# Antibody side chains at the surface of uS10

The target is small ribosomal subunit protein uS10 from Rhodopirellula baltica.

Target sequence: MSTGPSEVIRIRMEAYDHAVLDQSARDIVDTVKATASIVHGPIPLPTRIERYTVLSSPFVNKKARQQYEIRTHKRLVDIVQASAKTIEALNKLSLPAGVDIKIKASAR

Starting antibody Fv, numbered sequentially along each chain: VH: QVQLVQSGAEVKKPGASVKVSCKAFGYTFKYNNIHWVRQAPGQGLEWVGWILHGSGLTNYAQKFQGRVTMTRDTSISTAYMELSRLRSDDTAVYYCARLANPDDDDDPFDYWGQGTMVTVSS VL: DIQMTQSPSSVSASVGDRVTIACRASQSIDKDLNWYQQRPGKAPQLLIYAASNLQSGVPSRFSGSGSGTDFTLTINSLQPEDFATYYCQQDRGLYVTFGGGTKLEIK

A model of the two together, with the target as the first chain:
């Protein structure tokens, strides 16, 4: 009996705070491994950088200009051979504020 | 070309079970997962759950946990939803819907079955 | 659990009108929002996926916009076949939720 195509539960994670993101990713990986699933990652994805110039004074002056950047850090976790326990664990996940998560279950 | 064909209407008494089938045509069944969605008369759409056709892994909305069972038979390209301990408020049209095979994270329901009316009455 | 709120619940309009339907998510879903049309007595049909992409075969008078929590479906120059109920749907996580629907009726 051959198996069908590889089924994957893909978790995409983003946060401005890379330390919180990495801890959350580790927590997810540990939780999923406890369900005897095979886990790939966390895999760092390219950081999104948004740059802004903000005037620091209502009276415009080139020397008073400030530049800010917002960095969105990204991680990917793939779960292979997920079980019912894996789904239950994922449905009960509690993540810190500031960590955005998208979970997708697909057949390939 | 892609088509999902569901089993016919059912009339059940409270406490009974119903099993609805959804047969897929025009695509390779194992590559697109099936979700089940219901709609009570005059009401909106309510997601029931999904099944991964390869492994048979399921995920159900909390409201249906413990009463719904989703299965599939890949040899005949058919998905099933069984709802037990029926109540009058389970009266609805039950749809199967195919999850698209999206590029990059797009997961809409691109094809729907015609619906199966399940009526629960004394 | 991500709640989806549609407004208005119903709208009356005439052929040729422009109609806008809103959908709001209880938390950010980025662009993970789909729109469906359901004609009376029929199954829903996909109109728009990923907030703004028209499904193949959907007339260009339909458009979607938004990101984060606030989304809009716009129908320019209504046609008789557009009188139906419209649903938004998020596909962010392992659970799927639909908006409550917006019924578009002929005036």
């Amino acid at each position: 009996m051959s198996t069908g195509p590889s089924e994957v539960i893909r978790i995409r994670m983003e946060a401005y705070d890379h330390a919180v993101l990495d801890q959350s990713a580790r927590d997810i990986v540990d939780t999923v491994k406890a369900t005897a699933s095979i886990v790939h990652g966390p895999i760092p994805l390219p950081t999104r950088i948004e740059r802004y110039t903000v005037l620091s004074s209502p009276f415009v002056n080139k020397k008073a200009r400030q530049q800010y950047e917002i960095r969105t850090h990204k991680r990917l976790v793939d779960i292979v051979q997920a079980s019912a326990k894996t789904i239950e664990a994922l449905n009960k996940l509690s993540l810190p504020a500031g960590v955005d998560i998208k979970i997708k279950a697909s057949a390939r | 070309q892609v088509q999902l064909v569901q089993s016919g209407a059912e009339v059940k008494k409270p406490g009974a079970s119903v099993k609805v089938s959804c047969k897929a045509f025009g695509y390779t069944f194992k590559y697109n997962n099936i979700h089940w969605v219901r709609q009570a008369p005059g009401q909106g759409l309510e997601w029931v759950g999904w099944i991964l056709h390869g492994s048979g892994l399921t995920n159900y909305a909390q409201k249906f946990q413990g009463r719904v069972t989703m299965t599939r038979d890949t040899s005949i390209s058919t998905a099933y939803m069984e709802l037990s301990r029926l109540r009058s408020d389970d009266t609805a049209v039950y749809y199967c819907a195919r999850l698209a095979n999206p590029d990059d994270d797009d997961d809409p329901f691109d094809y729907w079955g015609q619906g199966t009316m399940v009526t629960v009455s004394s | 659990d991500i709640q989806m709120t549609q407004s208005p619940s119903s709208v009356s309009a005439s052929v040729g009108d422009r109609v806008t339907i809103a959908c709001r998510a209880s938390q950010s879903i980025d662009k993970d929002l789909n729109w469906y049309q359901q004609r009376p007595g029929k199954a829903p049909q996909l109109l728009i996926y990923a907030a703004s992409n028209l499904q193949s075969g959907v007339p260009s008078r339909f458009s979607g916009s938004g990101s984060g929590t606030d989304f809009t479906l716009t129908i320019n120059s209504l046609q008789p076949e557009d009188f139906a109920t419209y649903y938004c749907q998020q596909d962010r996580g392992l659970y799927v939720t639909f908006g409550g629907g917006t019924k578009l009726e002929i005036k």

All structures and binding changes described here are computational predictions, not experimental observations.

## The CDR3 loops and their neighbours

Step 1. What follows from heavy-chain P to N at position 102 with light-chain L to F at position 94?

Prediction: Binding is reduced in the model, so the start remains the incumbent, the best design so far. Phenylalanine keeps leucine's contacts with target L90 and I103 and adds I87 and N91, but heavy-chain W50 loses target I87. The ring may crowd this patch. Heavy-chain 102 only grazes target K104 either way.

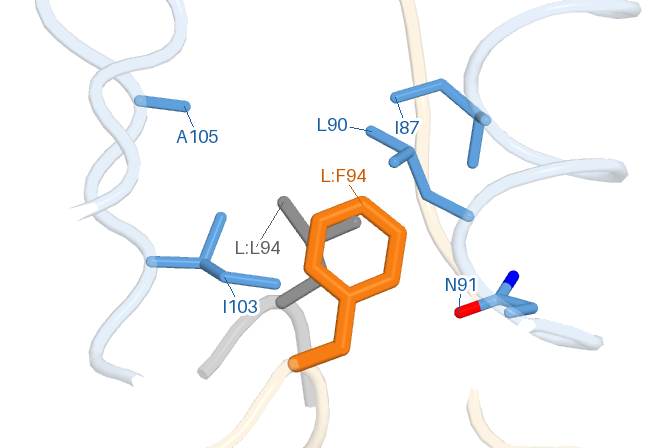
Light-chain L to F at position 94 near target I87, L90 and I103, with the old side chain gray, the new orange and the target blue. Throughout, dashed lines are the polar contacts of just the one model drawn; some don't hold up in repeat predictions, and the text doesn't count them.

Step 2. How does the design fare with light-chain R to Y at position 92 and L to P at position 94?

Prediction: It falls far behind in silico. The arginine had paired with target D100 and hydrogen-bonded to the backbone of I101 and I103, while the leucine lay against target L90 and I103. The variant cannot be placed reliably, so loop distortion by proline is only a possibility.

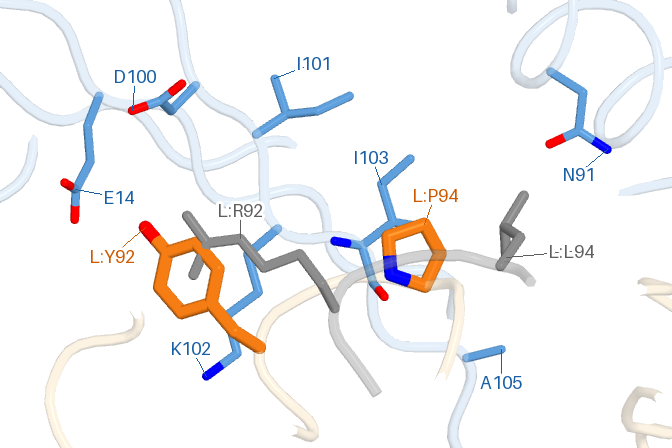
Light-chain R to Y at position 92 and L to P at position 94, with target D100, I101 and I103.

Step 3. What about heavy-chain D to Q at position 106 with light-chain R to F at position 92?

Prediction: The pair is predicted to impair binding. Phenylalanine rests against target I101 and K102 but gives up the D100 salt bridge and the bonds to the target backbone, a likely cost. Heavy-chain 106 stays at the fringe of target K104.

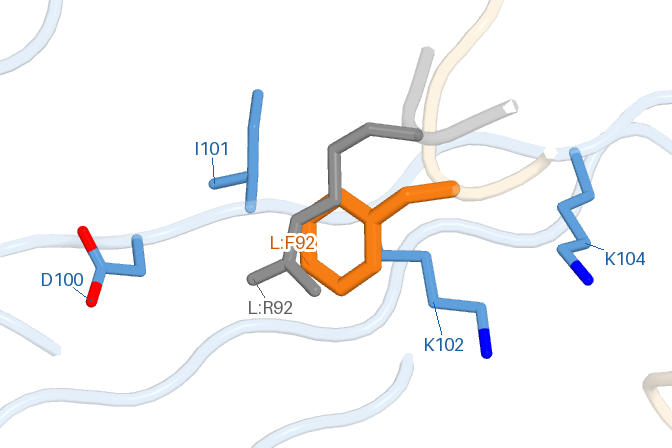
Light-chain R to F at position 92, with target D100, I101 and K102.

Step 4. What is the effect of heavy-chain W to Y at position 50 and D to W at position 105?

Prediction: The variant underperforms in silico. The smaller tyrosine keeps target A105 but loses I87. The new tryptophan spreads over target R10, R12, L76, K102 and K104, sacrificing the salt bridge to R12. Charge may matter more than coverage on this basic patch, though neither mutation is tested alone.

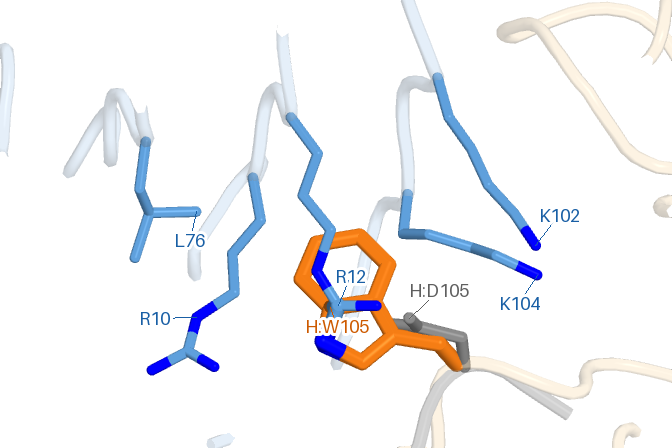
Heavy-chain D to W at position 105, with target R10, R12 and L76.

Step 5. What if heavy-chain D to W at position 105 comes with heavy-chain D to Y at position 107?

Prediction: Predicted binding is again reduced. Tyrosine lies along target K104 and hydrogen-bonds to S106, but the aspartates' salt bridges to target R12 and K104 disappear. Aromatic contact apparently does not compensate.

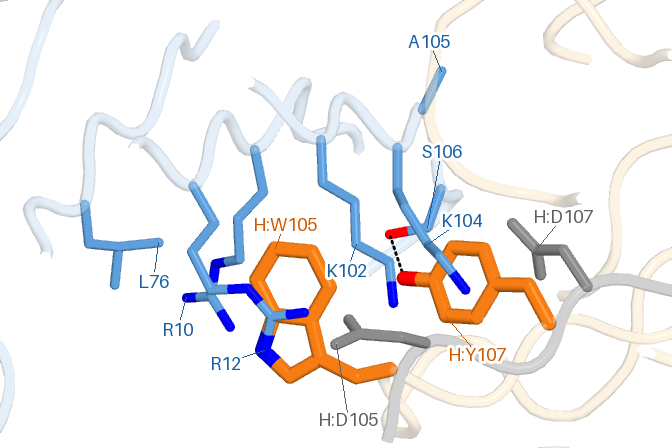
Heavy-chain D to W at position 105 and D to Y at position 107, with target R12, K104 and S106.

## Around target D100 and K102

Step 6. What comes of light-chain D to W at position 32 and G to R at position 93?

Prediction: The variant comes out ahead in the prediction and becomes the incumbent. Where glycine merely brushed target I103, arginine hydrogen-bonds to the backbone of target L90 and L93, at a helix end where carbonyls can welcome a cation. Tryptophan still touches target K102, whose salt bridge passes to heavy-chain D107. Either mutation could contribute.

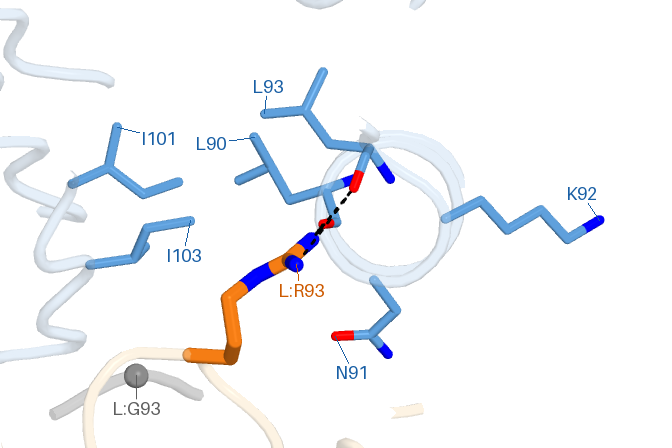
Light-chain G to R at position 93, with target L90 and L93.

Step 7. How do heavy-chain D to E at position 103 and light-chain D to S at position 30 compare?

Prediction: Predicted binding is about unchanged, and the incumbent stays. Serine replaces a like-charge approach to target D100 with a hydrogen bond, while glutamate scarcely reaches target K104. The contacts do not explain why relieving repulsion brings no gain.

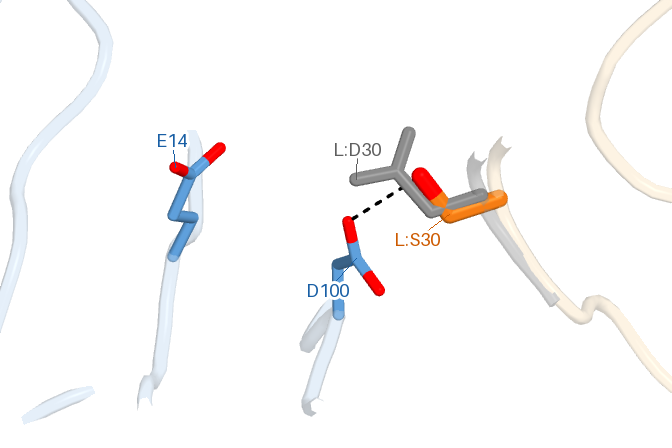
Light-chain D to S at position 30, with target E14 and D100.

Step 8. What results from heavy-chain N to Y at position 32 and D to S at position 107?

Prediction: These mutations are predicted to improve binding, and both carry forward. Serine trades salt bridges with target K102 and K104 for a hydrogen bond to K102, while heavy-chain A100 and D106 gain backbone hydrogen bonds to target K104. The loop may settle better. Heavy-chain 32 makes no stable target contact before or after, but could act indirectly.

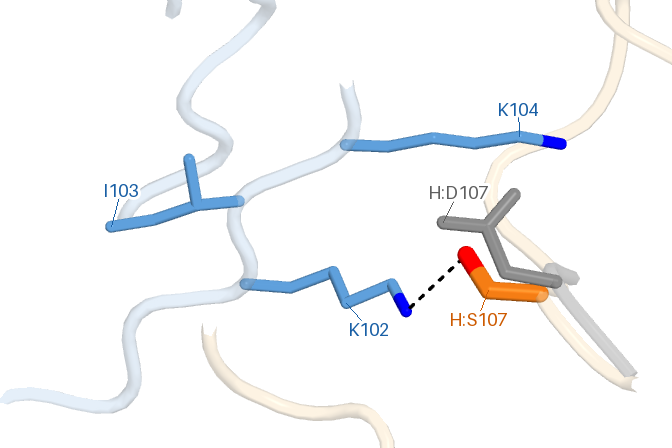
Heavy-chain D to S at position 107, with target K102 and K104.

Step 9. Where do light-chain W to Q at position 32 and R to Y at position 92 leave the design?

Prediction: It comes out behind the incumbent in the prediction. Glutamine keeps target K102 and bonds to K104. Tyrosine preserves the backbone bonds to target I101 and I103, exchanging one to V99 for a bond to D100. Meanwhile, heavy-chain A100, N101 and D104 lose their backbone bonds to target K104, which may be the cost.

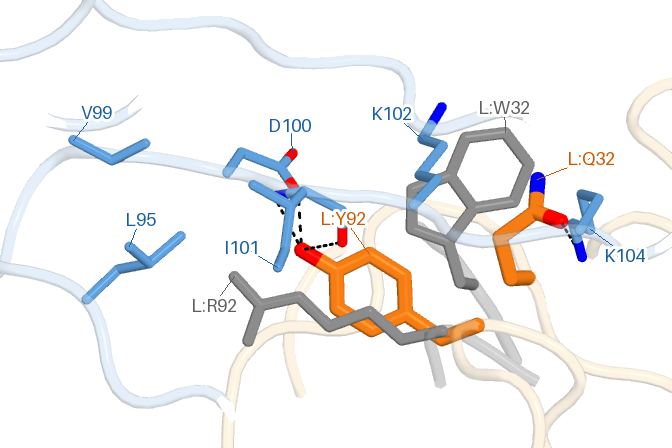
Light-chain R to Y at position 92 and W to Q at position 32, with target V99, D100, K102 and K104.

## Target K104 and the interface rim

Step 10. What happens with heavy-chain K to D at position 30 and P to K at position 102?

Prediction: The variant roughly ties in silico and is not kept. Heavy-chain 30 remains peripheral, and lysine loses proline's backbone bond to target S106. A new salt bridge from heavy-chain D104 to target R10 may offset that.

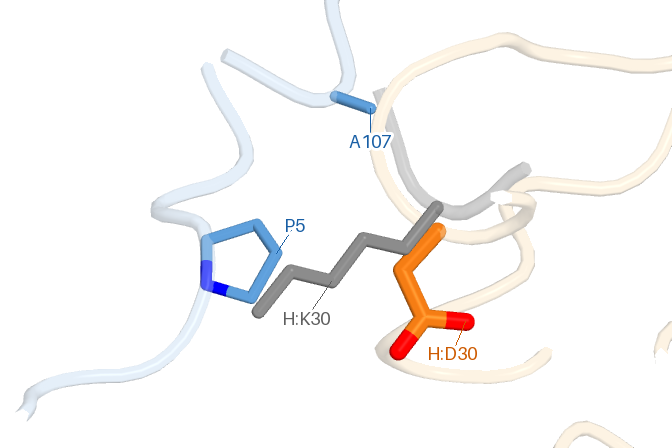
Heavy-chain K to D at position 30, with target P5 and A107.

Step 11. How about heavy-chain P to G at position 102 with light-chain W to D at position 32?

Prediction: Modelled binding holds level, leaving the incumbent in place. Glycine loses the bond to target S106, while aspartate restores its salt bridge to target K102. Tryptophan thus looks dispensable, hinting that light-chain R93 mattered more in step 6.

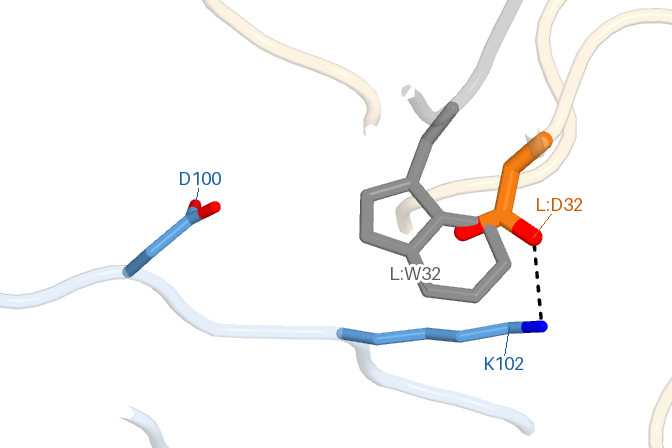
Light-chain W to D at position 32, with target D100 and K102.

Step 12. What do heavy-chain K to Q at position 30 and S to Q at position 107 do?

Prediction: They make little difference to predicted binding, and neither is retained. Heavy-chain Q30 only skims target A107. Heavy-chain Q107 leans on target K104 instead of bonding to K102, suggesting that serine's particular hydrogen bond is not essential.

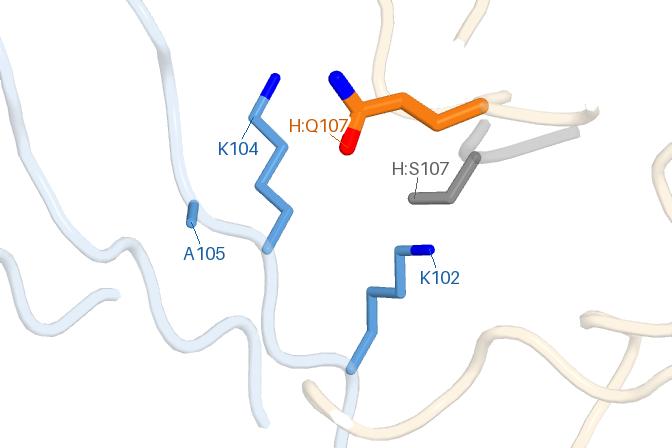
Heavy-chain S to Q at position 107, with target K102 and K104.

Step 13. What follows from heavy-chain D to E at position 106 and light-chain D to N at position 30?

Prediction: Computed binding is much the same, so the incumbent stands. Heavy-chain 106 bonds to target K104 through its backbone, which either acid supplies. Asparagine hydrogen-bonds to target D100, like serine in step 7, again without evident benefit.

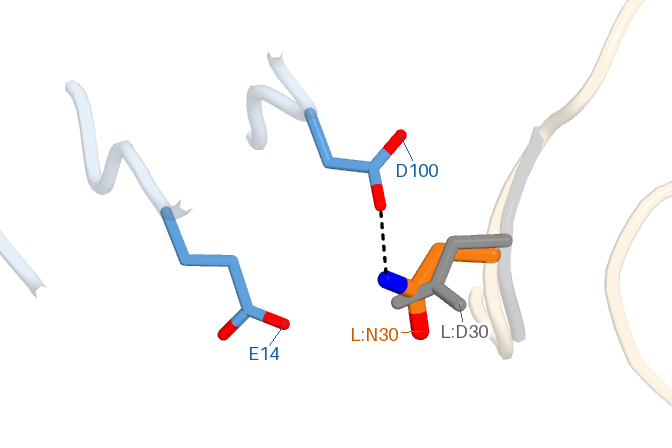
Light-chain D to N at position 30, with target E14 and D100.

## CDR-H1 and the target's C-terminus

Step 14. How does the design fare with heavy-chain K to T at position 30 and H to P at position 53?

Prediction: It slightly outperforms the incumbent in silico and replaces it. Histidine hardly met target E7, whereas proline sits against target A107. Threonine removes a positive charge near target R108, which gains a salt bridge to heavy-chain D103. Removing that lysine brought no gain in steps 10 and 12, so proline is the likelier contributor, though unproven.

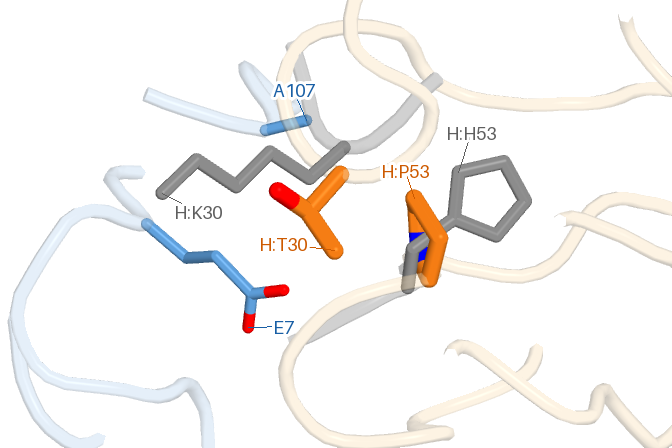
Heavy-chain K to T at position 30 and H to P at position 53, with target E7 and A107.

Step 15. What comes of heavy-chain Y to S at position 31 with light-chain W to D at position 32?

Prediction: Predicted binding is essentially unchanged, and the pair is set aside. Serine gives up most of tyrosine's contact with target R108, while aspartate again pairs with target K102. The effects may be small or may cancel.

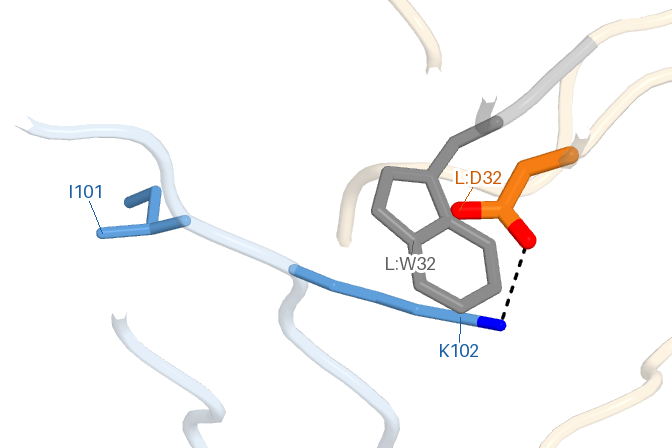
Light-chain W to D at position 32, with target I101 and K102.

Step 16. What if heavy-chain Y to S at position 31 accompanies heavy-chain D to E at position 105?

Prediction: The variant draws about level in the prediction, and the incumbent remains. Here serine maintains contact with target R108. Glutamate preserves the salt bridge to target R12, consistent with charge mattering more than length.

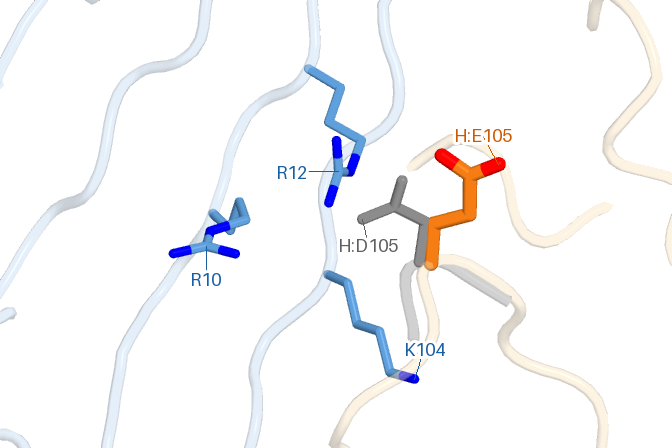
Heavy-chain D to E at position 105, with target R10, R12 and K104.

## The whole interface

The best design combines steps 6, 8 and 14, carrying heavy-chain T30, Y32, P53 and S107 and light-chain W32 and R93. It is predicted to bind far better than the start, with a confidently modelled interface.

Final sequence: VH: QVQLVQSGAEVKKPGASVKVSCKAFGYTFTYYNIHWVRQAPGQGLEWVGWILPGSGLTNYAQKFQGRVTMTRDTSISTAYMELSRLRSDDTAVYYCARLANPDDDDSPFDYWGQGTMVTVSS VL: DIQMTQSPSSVSASVGDRVTIACRASQSIDKWLNWYQQRPGKAPQLLIYAASNLQSGVPSRFSGSGSGTDFTLTINSLQPEDFATYYCQQDRRLYVTFGGGTKLEIK

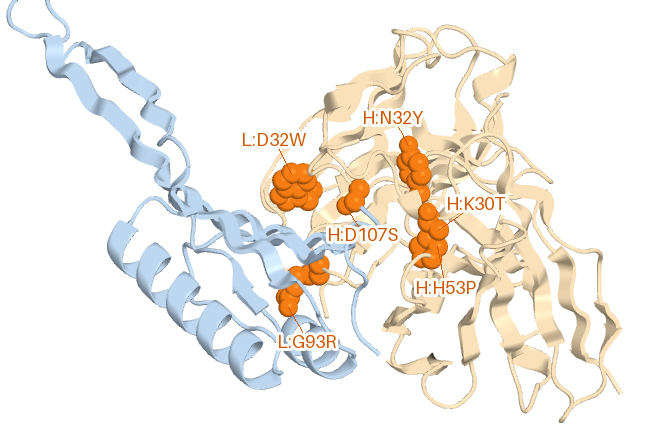
The final complex, with the target pale blue, the binder pale orange and side chains that differ from the start as orange spheres.

In the light chain, the predictions favor arginine at 92 along the backbone of target I101 and I103, arginine at 93 reaching target L90 and L93, and leucine at 94 on the target's hydrophobic patch around I87, L90 and I103.

In the heavy chain, they favor tryptophan at 50 against target I87 and A105, an acid at 105 facing target R12, and a CDR-H3 backbone that bonds to target K104, with serine or glutamine at 107. Proline at 53 may add a little. Heavy-chain 30 and 31 and light-chain 30 tolerate the alternatives tried, and light-chain 32 accepts tryptophan or aspartate.

The predictions disfavor aromatics at light-chain 92, phenylalanine or proline at light-chain 94, and tryptophan at heavy-chain 105. Because mutations come in pairs, each of these preferences remains an inference.